The target is Endonuclease V.

Target sequence: MQVCQRHAWQVTPAEAQAIQRSLAGQVSRKDEVGSLRLVAGVDISSDRASGMAAAAAVVLAYPQMTVVERSVVRQKVDFPYIPGLLSFREAPLILAACEKLDRTPDLILVDGQGVAHPRRLGLASHIGLLLDLPTIGCAKSLLCGTHGPLGDEAGSYAEISDDGEVIGAALRTKQGVRPLYVSVGHKVDLPSAVSWVMACCRGYRMPEPTRLAHLTAGGGLSSGSAANRERQPVGPI

Starting binder sequence: NDKEERREFNKQLQKYLEFLLEVTLGDKTIEEVRKIRRKFRAMARKIRKKSNPAQKKSLDFQDRVFEHQYKKAIKFLRKQ

Predicted structure:
Amino acid sequence: MQVCQRHAWQVTPAEAQAIQRSLAGQVSRKDEVGSLRLVAGVDISSDRASGMAAAAAVVLAYPQMTVVERSVVRQKVDFPYIPGLLSFREAPLILAACEKLDRTPDLILVDGQGVAHPRRLGLASHIGLLLDLPTIGCAKSLLCGTHGPLGDEAGSYAEISDDGEVIGAALRTKQGVRPLYVSVGHKVDLPSAVSWVMACCRGYRMPEPTRLAHLTAGGGLSSGSAANRERQPVGPI
Amino acid sequence: NDKEERREFNKQLQKYLEFLLEVTLGDKTIEEVRKIRRKFRAMARKIRKKSNPAQKKSLDFQDRVFEHQYKKAIKFLRKQ
């Protein structure tokens, strides 16, 4: 699938923030998914000591949640880790993994924020714009905003608000574990984002697309040191 | 007990939302979707009577999510 070139990636932090402000108004919070048949997850794993990262994209058939395609890209990353600018560190390699896919997913779940971001352009929104595809942010921690009490029971929800704006939802995807912080990336609305994230969960905190992308990215980062790690048949994939 | 009852409510709501989301896969009828809505509203009314203000606020959000998906499912089916 194709990436729409919109800006340079080798930029200063000030330039990155300007790019985010320029792009934020182009994010669609309207549901454009249609029929969900293919859902993808994307994630990246990095080693700070070496500067190496591995990004993965995993495409699953919905509702079966069976893997139909994977991609992994490895590259050195040199953009610094700065909260609120994560996409400038992570998106280039994630997009490279997406470009290797033969299938175009109907929806992408991203481990990171969507519009639940200080400039309303988190990693999921940035990726969604550049792919021109529906995306949802599924973050493991809250970057900005607040929410009210959230029940411990799986399936409990609470809205996340920032400056009077609803920017996402905290979801209890699995009882007794930390909530998942869901936000619109691009071309979805928040009620649909919550619904699809929950529909993609199979007994873990993370929905299957992001969980499998996380495992694939982690295996990809370490696989250069393992002799026989991925010589399994490519059957169900 | 109340904690188990809320767990069951959330579990059943998730089944209804999955049903509504899967309408676009072509195997659901308008009557089935309307039946699901009646079932959801009945169980939501029952648990709301036992709910404190914070729990009612959470239920309000769950109700908005359900009604949003219901409307989308009906709209899709009427176009078929």
């Amino acid at each position: 699938m194709q990436v729409c070139q919109r800006h340079a990636w080798q930029v200063t932090p000030a330039e990155a923030q300007a790019i985010q402000r320029s792009l934020a108004g182009q994010v669609s919070r309207k549901d454009e998914v249609g029929s969900l048949r293919l859902v993808a997850g994307v994630d990246i794993s990095s080693d700070r000591a070496s500067g190496m990262a591995a990004a993965a994209a995993v495409v699953l058939a919905y509702p079966q949640m069976t893997v139909v395609e994977r991609s992994v890209v490895r590259q050195k990353v040199d953009f610094p880790y700065i909260p609120g600018l994560l996409s400038f560190r992570e998106a280039p390699l994630i997009l490279a993994a997406c470009e290797k896919l033969d299938r175009t997913p109907d929806l992408i779940l991203v481990d990171g924020q969507g519009v639940a971001h200080p400039r309303r352009l988190g990693l999921a929104s940035h990726i969604g714009l550049l792919l021109d595809l529906p995306t949802i942010g599924c973050a493991k921690s809250l970057l900005c905003g607040t929410h009210g009490p959230l029940g411990d029971e799986a399936g409990s929800y609470a809205e996340i608000s920032d400056d009077g704006e609803v920017i996402g939802a905290a979801l209890r995807t699995k009882q007794g574990v930390r909530p998942l912080y869901v936000s619109v990336g691009h071309k979805v609305d928040l009620p649909s984002a919550v619904s699809w994230v929950m529909a993609c969960c199979r007994g873990y905190r993370m929905p299957e697309p992001t969980r499998l992308a996380h495992l694939t990215a982690g295996g990809g980062l370490s696989s250069g040191s393992a002799a026989n790690r991925e010589r399994q048949p490519v059957g169900p994939i | 007990n109340d904690k188990e009852e809320r767990r069951e409510f959330n579990k059943q709501l998730q089944k209804y939302l999955e049903f509504l989301l899967e309408v676009t896969l072509g195997d659901k009828t308008i009557e089935e979707v309307r039946k699901i809505r009646r079932k959801f509203r009945a169980m939501a009314r029952k648990i709301r009577k036992k709910s404190n203000p914070a729990q009612k606020k959470s239920l309000d959000f769950q109700d908005r999510v359900f009604e949003h998906q219901y409307k989308k499912a009906i709209k899709f089916l009427r176009k078929q």

All structures and binding effects here are model predictions, and experiments might show something different.

## Mutant 1: E22N

Binder Glu22, in helix 1, hydrogen-bonds to and lies against target Tyr62. With E22N, predicted binding is greatly improved, and this mutant becomes the working design. Asn22 keeps both interactions, so the contacts do not explain the gain. A shorter, neutral side chain may simply suit the site better than a carboxylate.

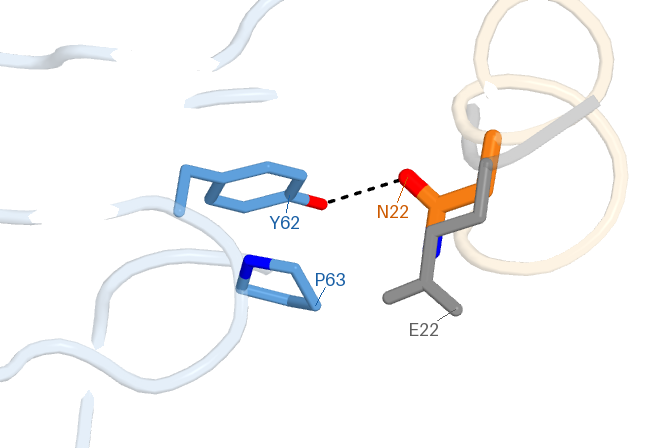
E22N near target Tyr62 and Pro63, with the old side chain in gray, the new one in orange and target residues in blue. Here and below, any dashes link polar atoms that lie close in one sampled model; the description keeps to bonds found in a majority of the models.

## Mutant 2: L25F and Q69A

Binder Leu25 rests on target Arg37 and Tyr62, while Gln69, in helix 3, hydrogen-bonds to target Ser192 and touches Ser195. The double mutant falls far behind the working design in the prediction. No reliable bound arrangement emerges. Phenylalanine may crowd its site and alanine cannot form the side-chain hydrogen bond, but the two effects cannot be separated.

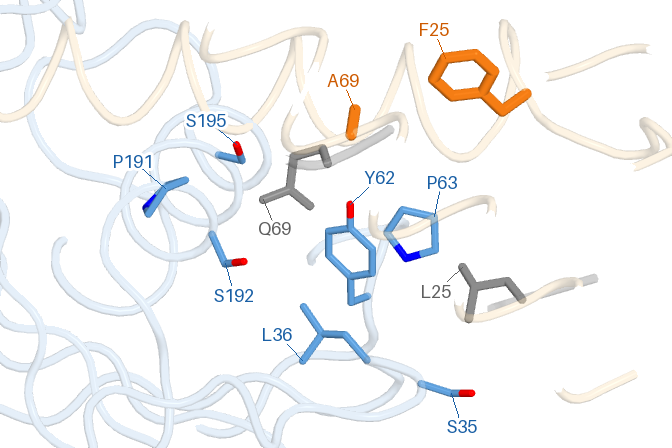
L25F and Q69A laid onto the earlier design's pose, near target Tyr62, Pro63, Ser192 and Ser195.

## Mutant 3: F61M and H68Y

In binder helix 3, Phe61 covers target Tyr157, Ala158, Glu159 and Ala169, and His68 hydrogen-bonds to target Asp189 and touches Pro191. The pair underperforms badly in silico. Tyr68 preserves the histidine's contacts, whereas Met61 reaches only Tyr157 and Ala158, and binder Gln62 loses its hold on the target. Removing the broad aromatic face is a plausible cause, though the bulkier tyrosine may contribute.

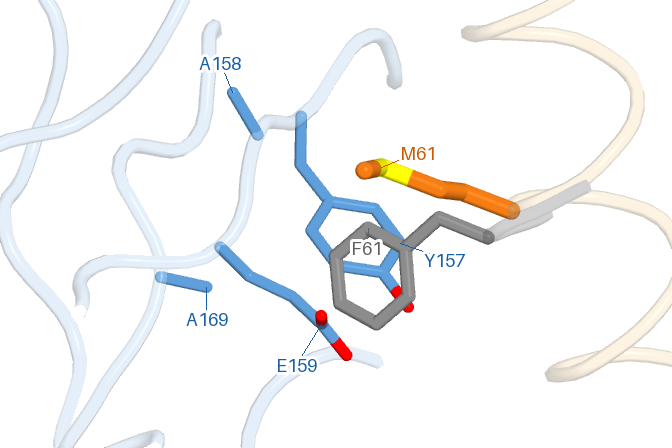
F61M beside target Tyr157, Ala158, Glu159 and Ala169.

## Mutant 4: K3Q and H68F

Binder Lys3 only grazes target Glu153, while His68 pairs with target Asp189 and leans on Pro191. Predicted binding is sharply reduced. Gln3 remains peripheral, and Phe68 keeps the packing but has no group to hydrogen-bond with Asp189. That loss may matter, although His68 is never replaced alone and the tyrosine mutant also fares poorly with the bond intact.

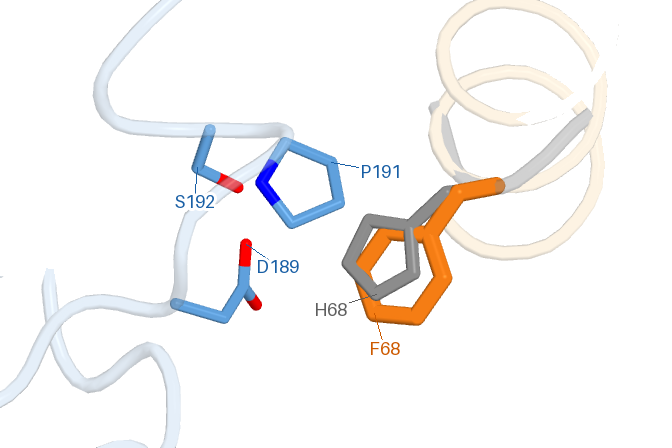
H68F beside target Asp189, Pro191 and Ser192.

## Mutant 5: K72L

Binder Lys72, in helix 3, forms salt bridges with target Asp31 and Asp189 and a hydrogen bond with Ser192. K72L comes out far behind in the prediction. The model no longer places the binder with confidence, probably because leucine offers this acidic, polar patch neither a positive charge nor a side-chain hydrogen-bond donor.

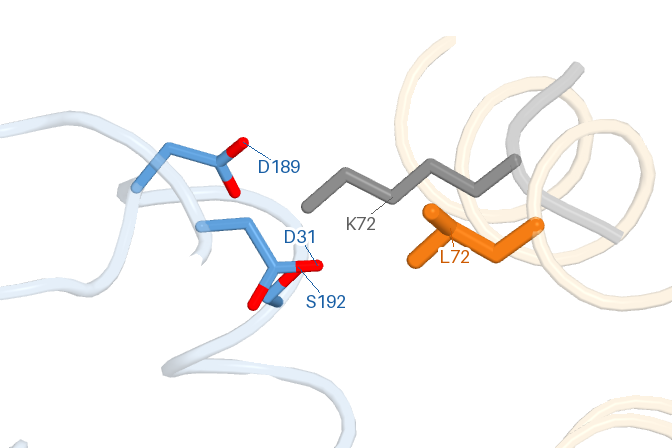
K72L with target Asp31, Asp189 and Ser192.

## Mutant 6: N10F

Binder Asn10, in helix 1, hydrogen-bonds to target Ser156 and the Ala154 backbone, and touches Gly155. The replacement reduces predicted binding. Phe10 lies against target Glu153, Gly155 and Ser156 but makes neither hydrogen bond, suggesting that nonpolar contact is a poor substitute along this stretch.

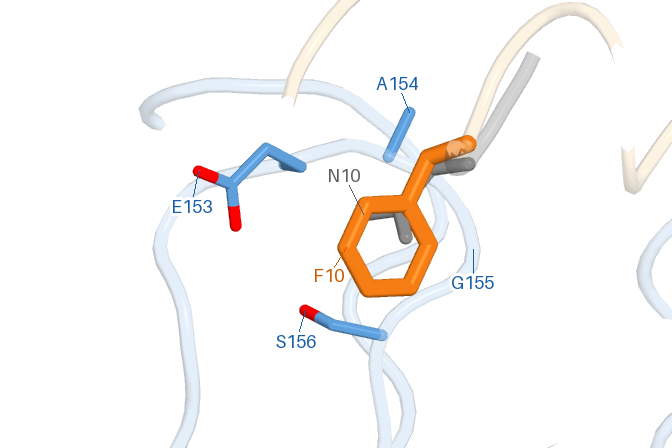
N10F beside target Glu153, Ala154, Gly155 and Ser156.

## Mutant 7: S58N

Binder Ser58, in helix 3, makes only marginal contact with target Tyr157 in the working design. S58N outperforms it in silico and is carried forward. Asn58 hydrogen-bonds to the backbone of target Pro149, and binder Gln69 gains a bond to target Ser195. The longer amide probably reaches backbone groups more readily than serine does.

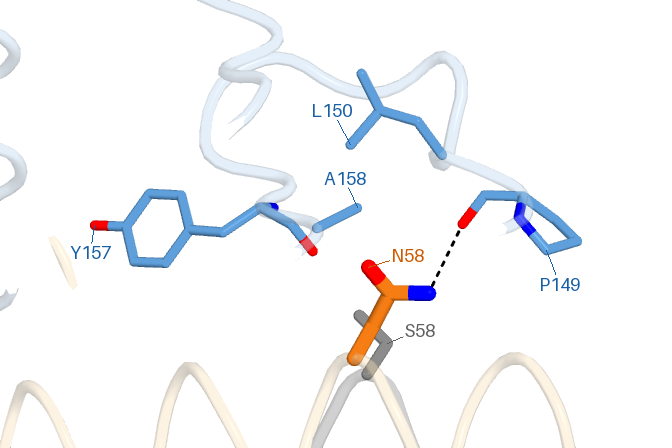
S58N near target Pro149, Leu150, Tyr157 and Ala158.

## Mutant 8: E18D and F61E

Binder Glu18, in helix 1, rests on target Ala199, and Phe61 spans target Tyr157, Ala158, Glu159 and Ala169. Together the replacements greatly reduce predicted binding. The resulting complex is too uncertain to assign contacts. Glu61 would put a negative charge on a largely nonpolar patch beside Glu159, a likely penalty, but E18D could share responsibility.

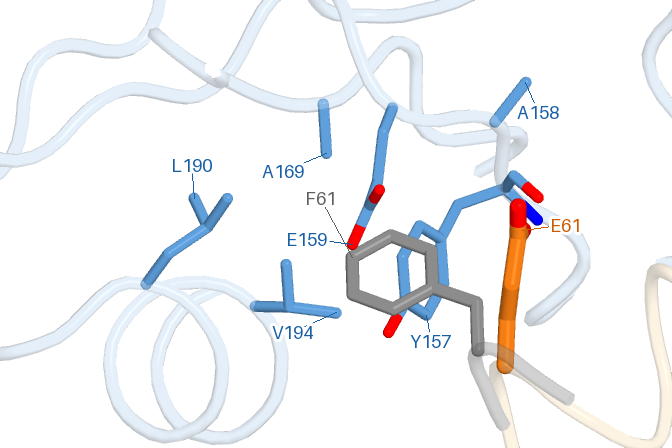
F61E with target Tyr157, Ala158, Glu159, Ala169, Leu190 and Val194.

## Mutant 9: T24L

Binder Thr24, in helix 1, sits against target Ser35. The leucine mutant comes out behind in the prediction. Leu24 touches target Gly34 and Ser35, and its backbone hydrogen-bonds to Ser35. Elsewhere, binder Asn22 loses its packing on target Tyr62, Gln69 loses its bond to target Ser195, and Asn58 switches backbone partners. A small shift of the binder may outweigh the local gain.

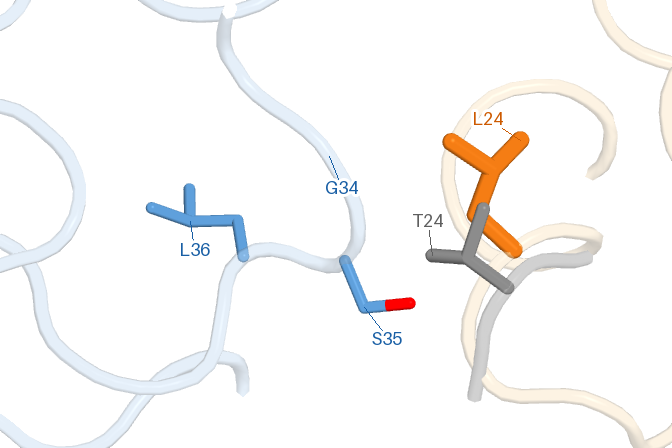
T24L beside target Gly34, Ser35 and Leu36.

## Mutant 10: L17F and L25A

In binder helix 1, Leu17 brushes target Tyr157 and Ser195, while Leu25 contacts target Arg37, Tyr62 and Pro63. This combination underperforms by a wide margin in silico. Phe17 meets Tyr157, but Ala25 has no persistent partner. Binder Asn22 also loses target Tyr62, and Glu18 loses target Ala199. This part of the helix appears to loosen, which either replacement could cause.

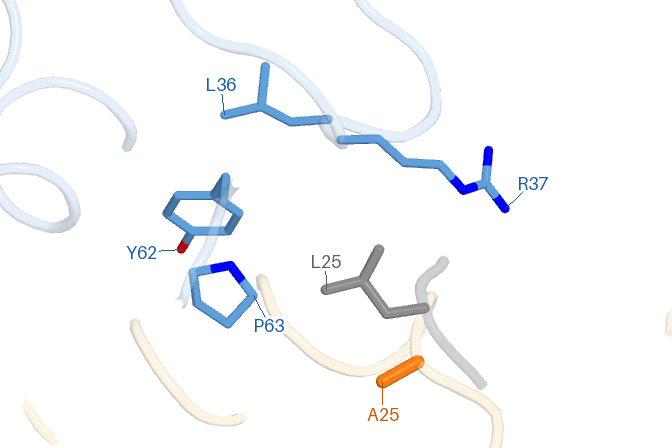
L25A near target Leu36, Arg37, Tyr62 and Pro63.

## Mutant 11: L17V and E18T

Binder Leu17 scarcely reaches target Tyr157 and Ser195, and its neighbor Glu18 lies on target Ala199. Predicted binding is improved, and both replacements enter the working design. Val17 settles against Ser195, while Thr18 only skims target Tyr62 and Ala199. Smaller side chains may let helix 1 sit more comfortably, though neither replacement can be credited alone. The gain comes despite lost hydrogen bonds from binder Arg7 to target Gln175 and from binder Asn58 to target Pro149.

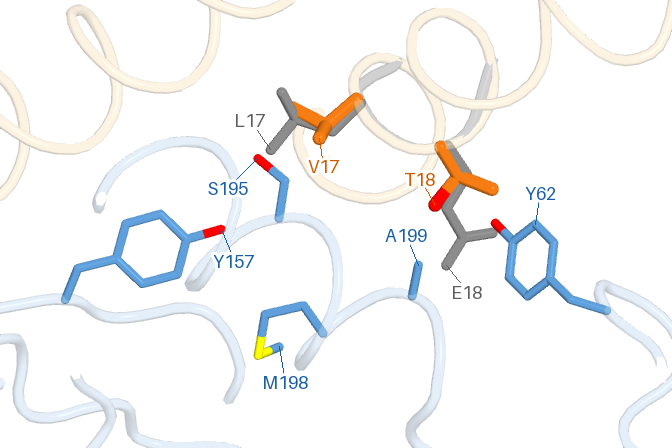
L17V and E18T near target Tyr62, Tyr157, Ser195, Met198 and Ala199.

## Mutant 12: Q14M and T24Y

Binder Gln14, in helix 1, touches target Met198, and Thr24 contacts target Ser35, including through a backbone hydrogen bond. Predicted binding is essentially unchanged, and the working design stays as it is. Met14 adds contact with target Gly155, and Tyr24 touches target Ser35 and Leu36, bonding to the Leu36 backbone. Binder Leu25, however, loses target Arg37 and Tyr62, so gains and losses may cancel.

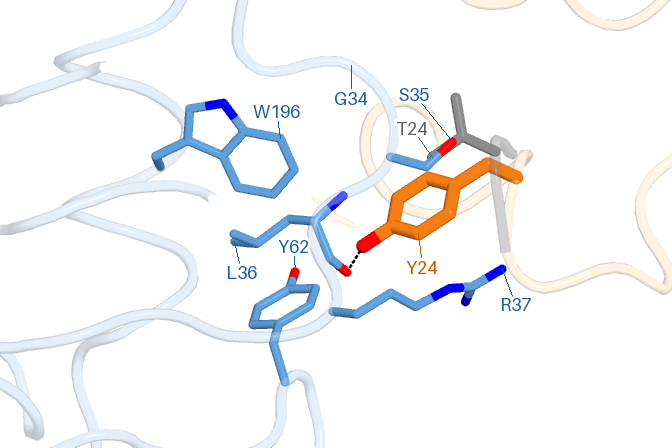
T24Y near target Gly34, Ser35, Leu36, Arg37, Tyr62 and Trp196.

## Mutant 13: V17F

Binder Val17 lies against target Ser195. With phenylalanine in its place, the design comes out far behind in the prediction. Phe17 contacts target Tyr157 instead, and binder Val65 loses its own contact with that residue. The ring probably competes for space with helix 3, which could also contribute to the outcome of mutant 10.

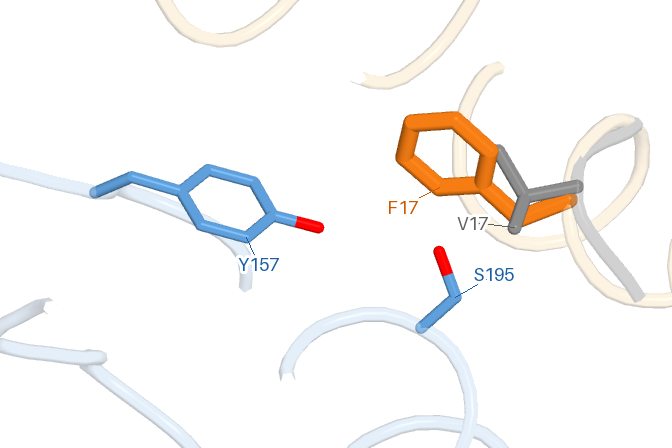
V17F with target Tyr157 and Ser195.

## Mutant 14: K72L

In the current working design, binder Lys72 has a salt bridge to target Asp31 and a hydrogen bond to Ser192. Predicted binding is again strongly reduced by K72L. Leu72 hardly reaches either partner, and the binder's Asn10 and Phe61 lose some packing farther away. The same result in two backgrounds supports a role for lysine's charged tip in anchoring helix 3.

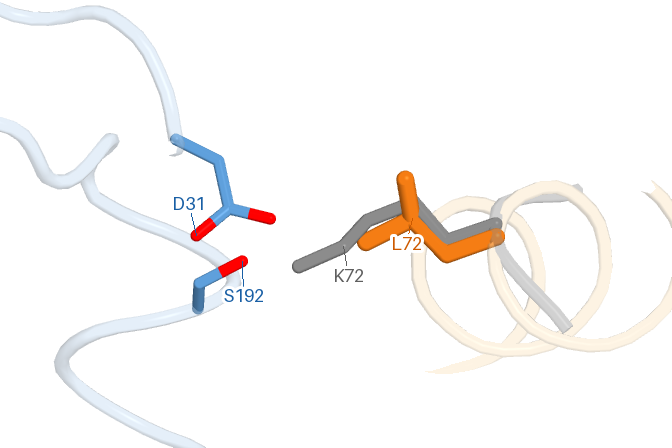
K72L beside target Asp31 and Ser192.

## Mutant 15: N58P

Binder Asn58 now hydrogen-bonds to the backbone of target Tyr157. The proline mutant underperforms in silico. Pro58 makes no lasting target contact, and nearby binder Phe61 loses target Ala158. Proline cannot donate a hydrogen bond and may also distort helix 3, and either could account for the decline.

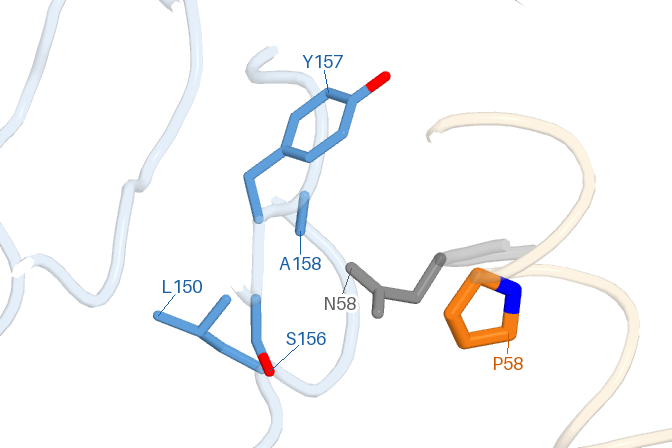
N58P near target Leu150, Ser156, Tyr157 and Ala158.

## Mutant 16: A54M

Binder Ala54, in helix 3, touches target Pro149. A54M leaves predicted binding about the same and is not retained. Met54 contacts the same proline and nothing new, suggesting that the site has room for a longer side chain but does not reward it.

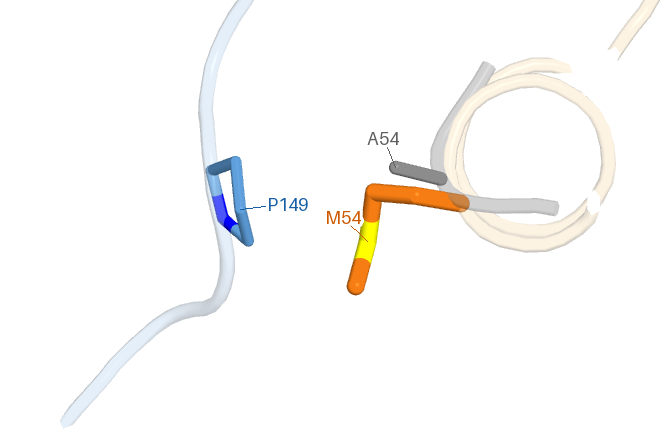
A54M beside target Pro149.

## Mutant 17: R6N and V65L

Binder Arg6, in helix 1, lies against target Glu153, and Val65, in helix 3, contacts target Tyr157 and Pro191. The mutant comes out behind the working design in the prediction. Asn6 still touches Glu153, and Leu65 keeps Tyr157 but trades Pro191 for target Val194. Binder Asn10 loses its bond to target Ser156, and Val17 loses target Ser195. The larger leucine may displace helix 1, although removing a positive charge near Glu153 could also matter.

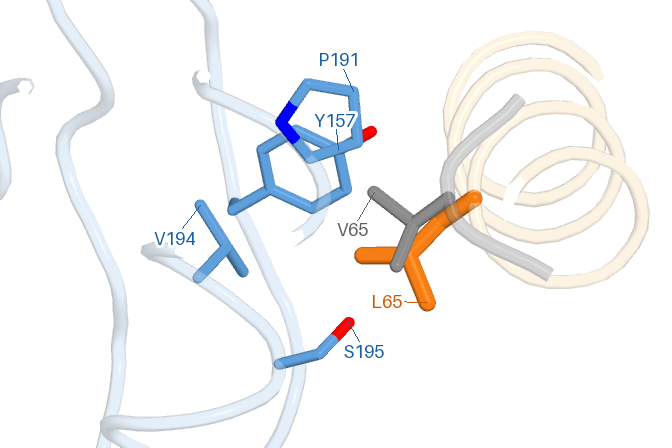
V65L among target Tyr157, Pro191, Val194 and Ser195.

## Final design and target preferences

The best design is mutant 11, which carries L17V, E18T, E22N and S58N. It far outperforms the starting binder in silico, and its interface is predicted with confidence.

Final binder sequence: NDKEERREFNKQLQKYVTFLLNVTLGDKTIEEVRKIRRKFRAMARKIRKKSNPAQKKNLDFQDRVFEHQYKKAIKFLRKQ

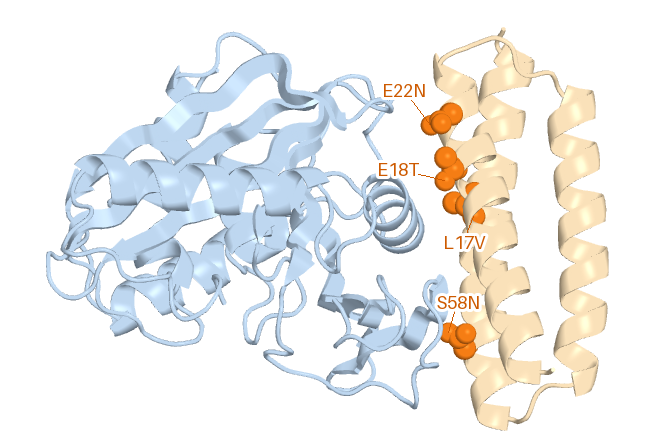
The final complex, with the target in pale blue, the binder in pale orange and side chains that differ from the start as orange spheres.

On binder helix 1, the predictions favor a hydrogen-bonding residue at position 10 for target Ala154 and Ser156, compact side chains at 17 and 18, and a neutral amide at 22 for target Tyr62. Leucines at 21 and 25 supply packing, the first on target Ser195 and Trp196 and the second on Arg37 and Tyr62, although neither is tested alone.

On binder helix 3, they favor asparagine at 58 for the target backbone and lysine at 72 for target Asp31 and Ser192. Less certainly, since the evidence comes from double mutants, they favor phenylalanine at 61 and valine at 65 around target Tyr157, histidine at 68 for target Asp189, and glutamine at 69 for target Ser192 and Ser195. The binder's Gln62 bond to target Gly155 and Arg64 salt bridge to target Glu159 are present but untested.

Single replacements argue against phenylalanine at binder positions 10 and 17, leucine at 24 and 72, and proline at 58. Overall, the predictions favor preserving the polar anchors and avoiding added bulk where the two binder helices meet over target Tyr157.